Mutating a minibinder against a Sphingomonas DUF736 family protein

The target is a DUF736 family protein from Sphingomonas.

Target sequence: MTTIGTFTQTDEDEFVGELQCFTFHRENLRIVSATDRTSDKSPTHLMMYGDSEVAQGWLNHTQDDRPYIGFRIDDPGFVAPIYPGLYARGDGHSFDLNWTRPKKRRED

Starting binder sequence: SNPDDMSPYDLAFEVMGLISRAFAAMHDKKVKGIPISEDDEDEYDRLYDEAADLLYRFPREVDVAGFKRVFRRLRALIRRLRN

All structures and mutational effects described here come from computation, not from experiment.

Design 1. The binder mutation p.Lys32Arg is predicted to impair binding. Lys32, in the binder's first helix, forms a salt bridge with target Asp64 while lying near the like-charged Arg66. Arginine keeps the charge on a bulkier group, but the variant cannot be placed reliably on the target, so the cause is unclear. The starting sequence remains the working design.

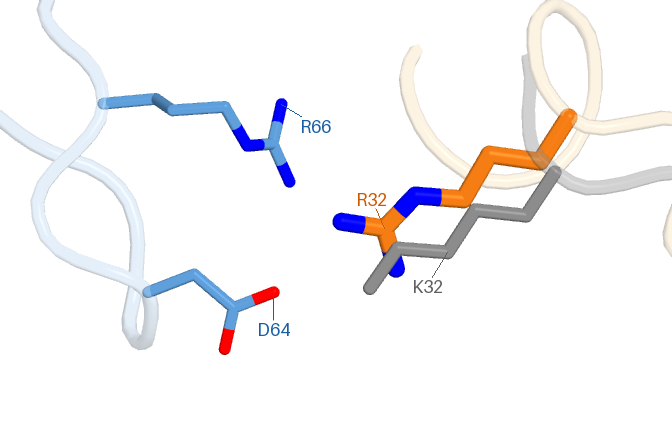
Overlay of p.Lys32Arg on the earlier pose near target Asp64 and Arg66, with the old side chain gray, the new one orange and target residues blue. Dashes in these pictures mark polar contacts in a single prediction; some don't hold up in repeat predictions, and the text doesn't count them.

Design 2. The mutation p.Asp49Gln is predicted to be harmless, though no help. Both side chains rest against target Pro102 from the binder's second helix, a contact that seems not to need a negative charge. Asp49 stays.

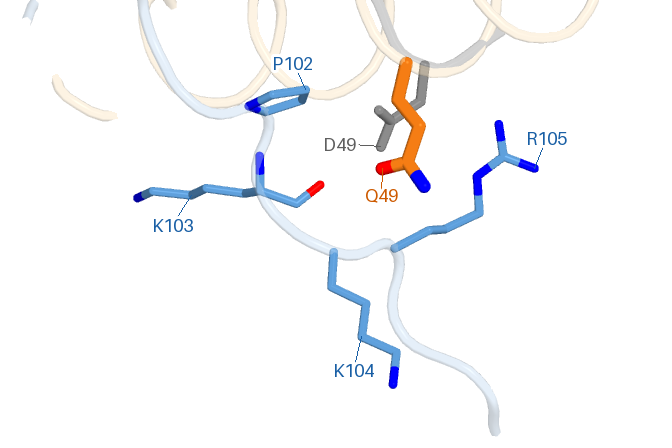
Close-up of p.Asp49Gln with target Pro102, Lys103, Lys104 and Arg105.

Design 3. With p.Asp10Tyr + p.Phe23Arg + p.Asp45Glu, the design is expected to be a weaker binder. Binder Asp10 pairs with target Lys41, Phe23 sits among target Met1, Tyr87, Asn98, Trp99 and Thr100, and Asp45 hydrogen-bonds to the backbone of target Lys103. Removing a salt bridge or burying a charge could be costly, but the new pose is uncertain and no single mutation can be blamed. All three are dropped.

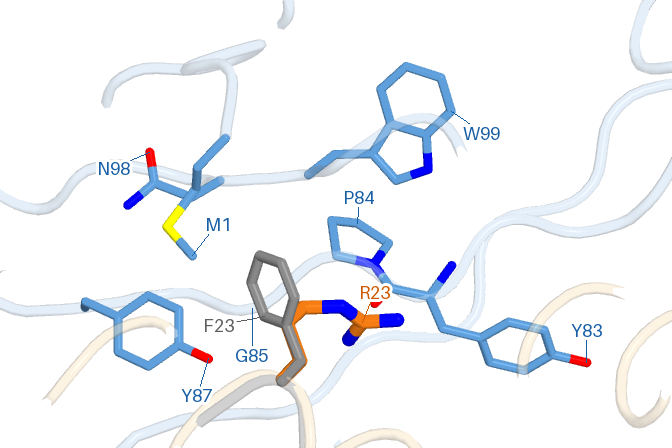
Overlay of p.Phe23Arg on the earlier pose among target Met1, Tyr87, Asn98 and Trp99.

Design 4. The mutation p.Ser20Phe is predicted to improve binding greatly. The small serine in the first helix only grazes target Tyr68 and Gly70, whereas phenylalanine lies against target Trp58, Gly70, Phe71 and Tyr83. Because glycine has no side chain, it probably leaves a hollow in the target's strands that a ring can fill, burying nonpolar surface. Binder Tyr56 also gains a contact with target Ala80. This becomes the working design.

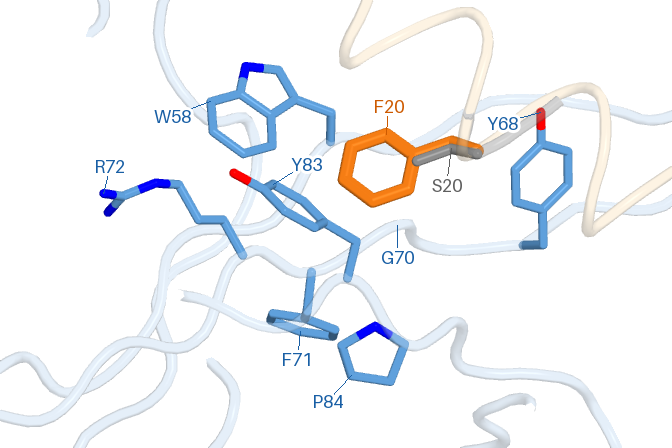
Close-up of p.Ser20Phe with target Trp58, Tyr68, Gly70, Phe71 and Tyr83.

Design 5. The combination p.Phe23Tyr + p.Tyr48Lys + p.Arg82Leu is predicted to be very harmful. Binder Tyr48 leans on target Tyr83 and hydrogen-bonds to its backbone and to target Trp99, a role for which a flexible lysine seems ill suited. However, a hydroxyl also enters the closely surrounded position 23, and the binder's Arg82, which touches target Gln63, is replaced. No dependable complex emerges to separate these effects, and the set is discarded.

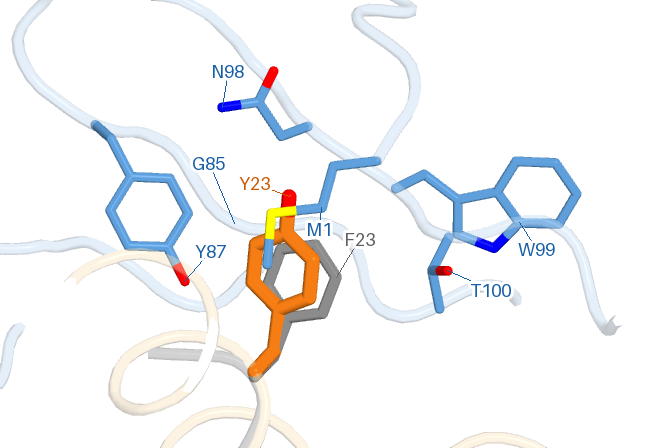
Overlay of p.Phe23Tyr on the earlier pose among target Met1, Tyr87, Asn98 and Trp99.

Design 6. On its own, p.Ala24Lys is predicted to impair binding severely. Binder Ala24, one helical turn from Phe20, sits against target Tyr68. The variant has no trustworthy pose, but a long, charged side chain plausibly lacks room where a methyl group fits, and the positive target Arg66 is nearby. Alanine is retained.

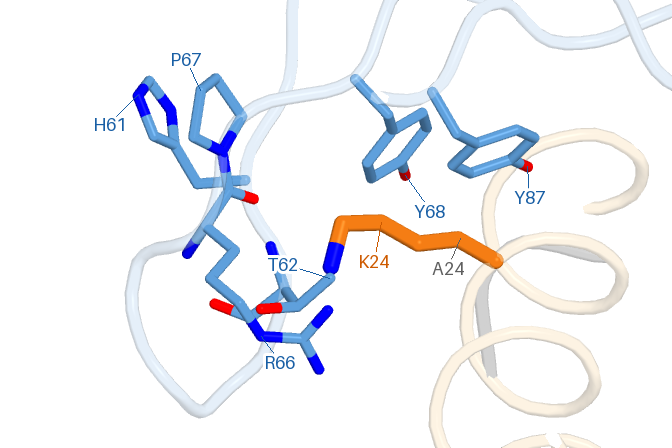
Overlay of p.Ala24Lys on the earlier pose beside target Arg66, Tyr68 and Tyr87.

Design 7. A much weaker binder is expected from p.Ala25Leu. Binder Ala25 makes no lasting contact with the target, and the variant's placement is uncertain, so the contacts offer no explanation. Leucine might disturb the packing of the binder's own helices. It is not kept.

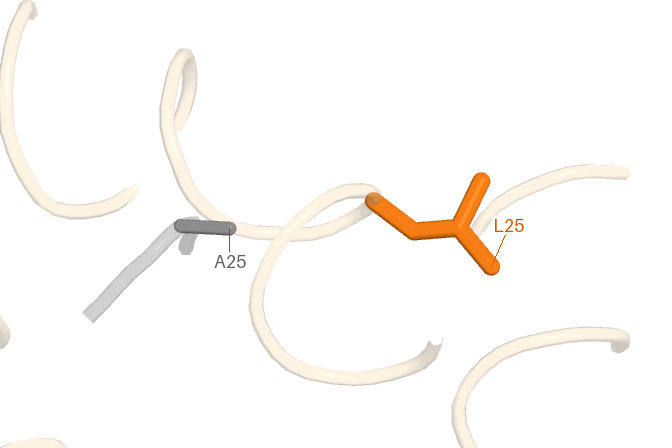
Overlay of p.Ala25Leu on the earlier pose, with no target residue near enough to draw.

Design 8. Together, p.Phe13Tyr + p.Phe23Met + p.Asp28Tyr + p.Arg82Glu are predicted to improve binding. Binder Tyr13 keeps the contacts with target Lys41 and Trp58. Met23 still meets target Met1, Tyr87 and Asn98 but no longer Trp99 or Thr100. Tyr28 rests on target Arg66, giving up a salt bridge but also a possible repulsion from target Asp64, and Glu82 only brushes target Gln63.

Nearby, binder Phe20 exchanges target Trp58 for Tyr68, and both Phe20 and Ala24 engage target Tyr87, while binder Met16 and Lys32 lose target Arg72 and Asp64, respectively. The first helix may have settled differently, though no one mutation can be credited. All four enter the working design.

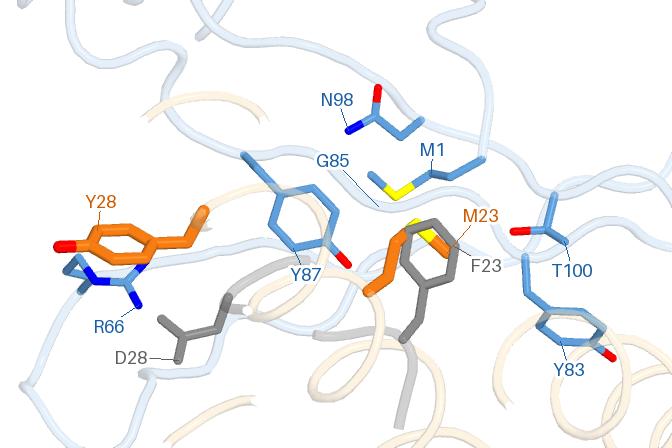
Close-up of p.Phe23Met + p.Asp28Tyr with target Met1, Arg66, Tyr87 and Asn98.

Design 9. The set p.Met16Tyr + p.Met23Leu + p.Ala52Met + p.Tyr56Leu is predicted to impair binding greatly. Binder Met16 and Ala52 both touch target Tyr83, so enlarging both may crowd it. Branched leucine also replaces the pliable Met23, and the ring of Tyr56, which covers target Ala80 and Pro81, is removed. Without a reliable model these remain possibilities, and the working design is unchanged.

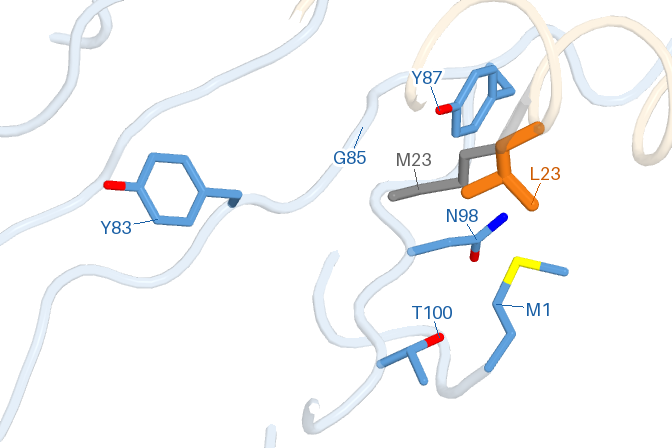
Close-up of p.Met23Leu with target Met1, Tyr87, Asn98 and Thr100.

Design 10. The variant p.Ile19Gln + p.Phe20His + p.Ala24Lys + p.Tyr48His is expected to be a far weaker binder. Binder Ile19 has no consistent target contact here, but Phe20 and Tyr48 both meet target Tyr83, and smaller, more polar rings may cover it less well. The pose is unresolved, and p.Ala24Lys, already damaging alone, could account for the result. None is adopted.

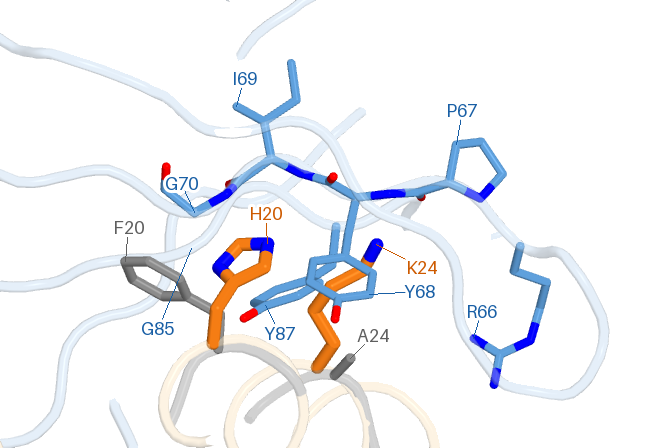
Overlay of p.Phe20His + p.Ala24Lys on the earlier pose near target Tyr68, Gly70 and Tyr87.

Design 11. Reversing a charge with p.Lys30Glu is predicted to be harmful. Either binder side chain touches target Met1, so the contacts do not explain the loss. The target's net charge or the binder's own electrostatics may play a part. Lys30 remains.

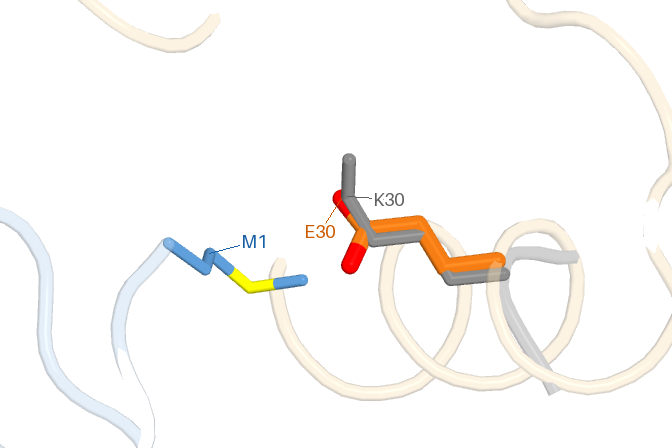
Close-up of p.Lys30Glu with target Met1.

Design 12. The mutation p.Phe20Trp is predicted to leave binding about the same. Tryptophan keeps phenylalanine's contacts, reaches target Trp58 and adds hydrogen bonds to the backbone at target Phe71, Tyr83 and Pro84. The site evidently accepts a larger ring, but the new bonds may only repay the cost of displacing water from polar groups. The working design keeps Phe20.

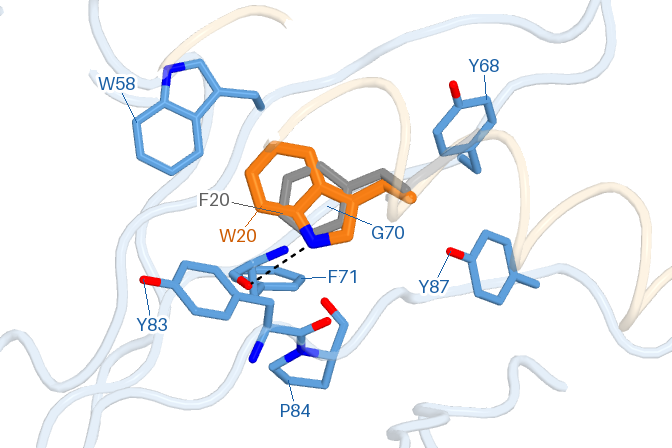
Close-up of p.Phe20Trp with target Trp58, Gly70, Phe71, Tyr83 and Pro84.

Design 13. A stronger binder is expected from p.Met23His + p.Tyr28Asp + p.Asp45Glu. Binder His23 keeps methionine's neighbors and adds hydrogen bonds to target Tyr87 and Thr100, suggesting that a polar ring suits this partly polar site. Asp28 restores the original salt bridge with target Arg66, and binder Lys32 again pairs with target Asp64. The longer Glu45 preserves a salt bridge with target Lys103, adds a backbone-to-backbone hydrogen bond there, and reaches target Thr100 and Pro102. Binder Phe20 shifts from target Tyr68 back to Trp58, while His27 loses a hydrogen bond to target Asp96. The gain belongs to the group, which is carried forward.

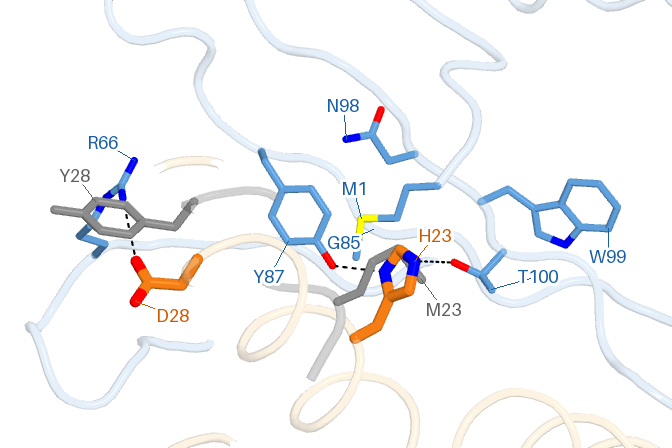
Close-up of p.Met23His + p.Tyr28Asp with target Met1, Arg66, Tyr87 and Thr100.

Design 14. The combination p.Ala24Lys + p.Asp28Glu + p.Leu55Gln + p.Glu82Val is predicted to be severely harmful. Binder Ala24 now fits against both target Tyr68 and Tyr87, making lysine again the likeliest culprit. The other mutations lengthen the acid facing target Arg66, put a polar group by Tyr83 and alter the contact with Gln63. With the complex poorly defined, they cannot be judged separately, and the set is rejected.

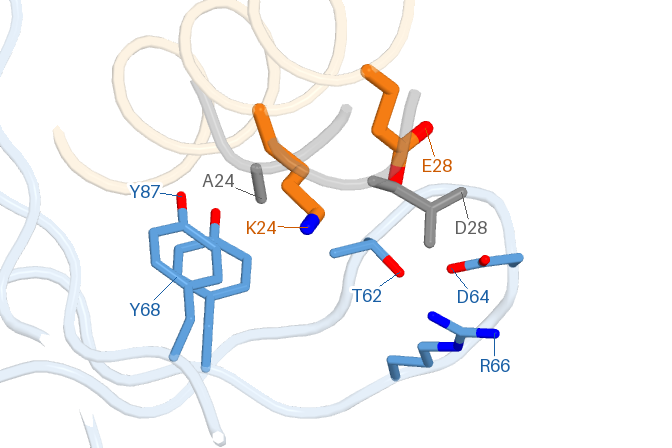
Close-up of p.Ala24Lys + p.Asp28Glu with target Asp64, Arg66, Tyr68 and Tyr87.

Design 15. Taken together, p.His27Tyr + p.Lys30Glu + p.Glu61Ser are predicted to be harmless. Binder Tyr27 adds target Asn98 to its contacts with Met1 and Tyr87, Glu30 still touches Met1, and binder loop position 61 has no steady partner either way. Binder His23 gains target Asn98 as a hydrogen-bond partner, but Glu45 loses its salt bridge. Gains may offset losses, or Glu30 may cost less in this background. The working design stands.

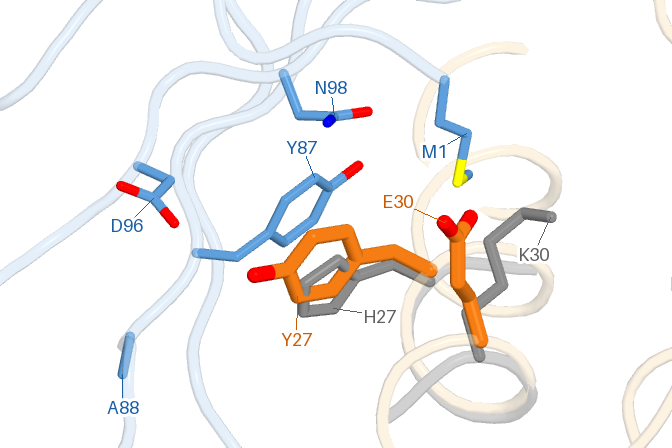
Close-up of p.His27Tyr + p.Lys30Glu with target Met1, Tyr87 and Asn98.

Design 16. The mutation p.Asp42Gln is predicted to have little effect on binding. It removes a salt bridge with target Lys103, and binder Arg46 loses its hold on target Lys104 and Arg106. Such links to a charged, probably mobile tail may contribute little. Asp42 is nevertheless left in place.

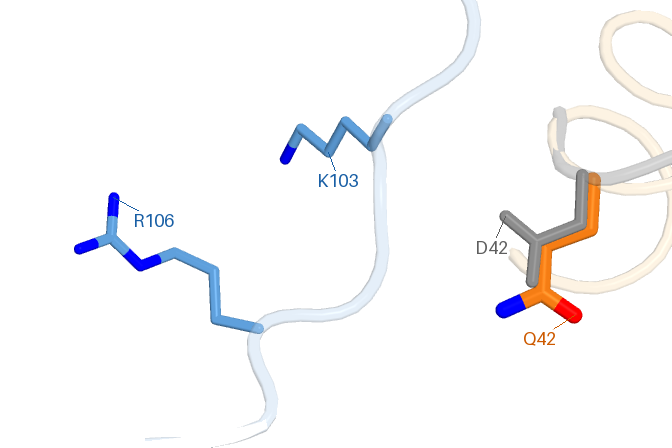
Close-up of p.Asp42Gln with target Lys103 and Arg106.

Design 17. In the present working design, p.Lys32Arg is predicted to be harmless. Arginine keeps the salt bridge with target Asp64, although it approaches target Arg66, and binder Arg46 again loses its tail contacts. The contrast with design 1 suggests that an interface with more support elsewhere tolerates this mutation. With nothing gained, lysine stays.

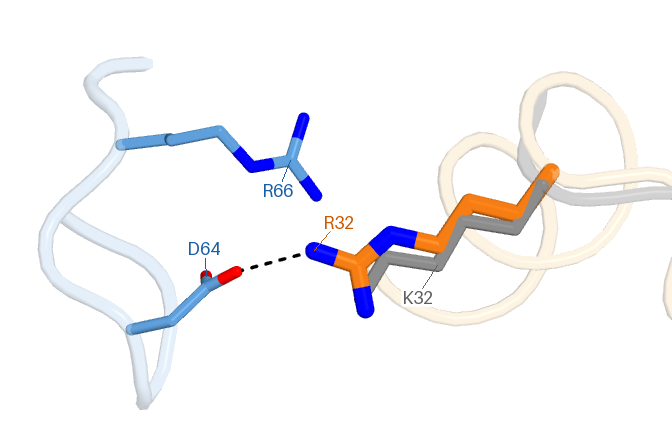
Close-up of p.Lys32Arg with target Asp64 and Arg66.

Design 18. The variant p.Lys30Arg + p.Glu45Lys + p.Glu50Arg + p.Tyr56Glu is expected to be a much weaker binder. Binder Glu45 pairs with target Lys103 and Glu50 lies just within reach of target Arg105, so reversing both charges may repel the basic tail. The ring against target Pro81 is also removed, and the side chain beside target Met1 is enlarged. No credible pose is available to apportion the loss, and nothing is kept.

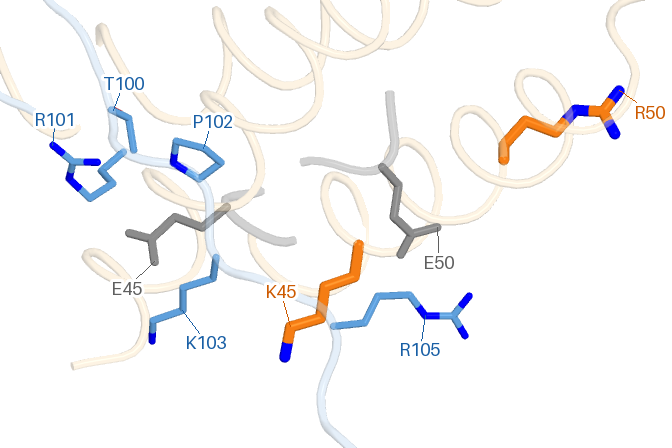
Overlay of p.Glu45Lys + p.Glu50Arg on the earlier pose near target Pro102, Lys103 and Arg105.

Design 19. The set p.Met16Arg + p.Val31Ser + p.Glu45Lys + p.Tyr48Phe is predicted to impair binding. Binder Arg16 still meets target Trp58 and Tyr83 but brings a charge between them, and Ser31 gives up a faint contact with target Arg66. Lys45 keeps the backbone hydrogen bond to target Lys103 but loses the salt bridge and the contact with Pro102. Lacking a hydroxyl, Phe48 makes neither of tyrosine's hydrogen bonds to target Tyr83 and Trp99. Binder Tyr13 also leaves target Trp58. Any of these could contribute, and the mutations are dropped.

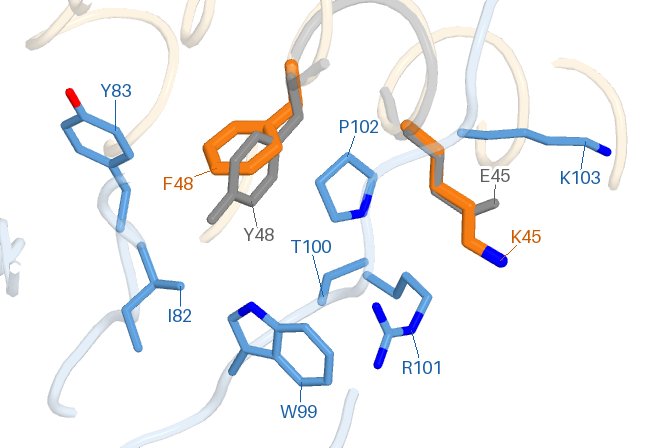
Close-up of p.Tyr48Phe + p.Glu45Lys with target Tyr83, Trp99, Pro102 and Lys103.

The best overall is design 13, which is expected to be a far stronger binder than the starting sequence and has a confidently modelled interface. It carries p.Phe13Tyr + p.Ser20Phe + p.Phe23His + p.Asp45Glu + p.Arg82Glu.

Final binder sequence: SNPDDMSPYDLAYEVMGLIFRAHAAMHDKKVKGIPISEDDEDEYERLYDEAADLLYRFPREVDVAGFKRVFRRLRALIRRLEN

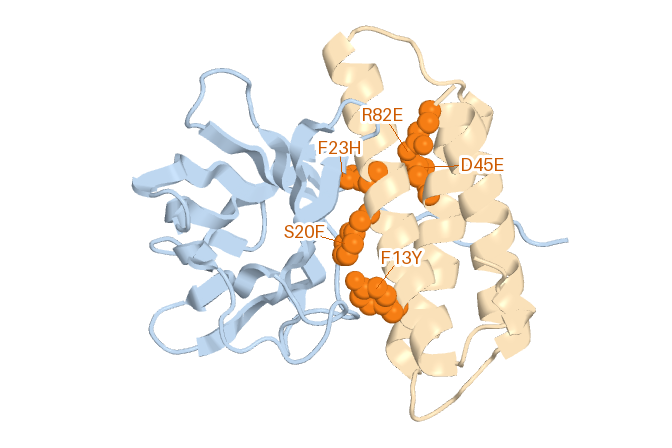
The final complex, with the target pale blue, the binder pale orange and side chains that differ from the start as orange spheres.

Above all, the predictions favor a large aromatic side chain at binder position 20, over target Gly70 and among Trp58, Phe71 and Tyr83. Phenylalanine suffices, and tryptophan does about as well. They also favor a small residue at position 24, against target Tyr68 and Tyr87, along with alanine at 25 and lysine at 30.

Less certainly, since the evidence comes from combined mutations, they favor histidine at binder position 23 to hydrogen-bond with target Tyr87 and Thr100, tyrosine at 48 to link target Tyr83 and Trp99, and glutamate at 45 facing target Lys103. Binder Met16, Ala52, Leu55 and Tyr56 supply largely nonpolar cover for target Tyr83 and Pro81. The peripheral charges at binder positions 42 and 49 appear more forgiving.

The predictions weigh against lysine at binder position 24, leucine at 25 and, more tentatively, added positive charge facing the target's basic tail or loss of the hydroxyl at 48.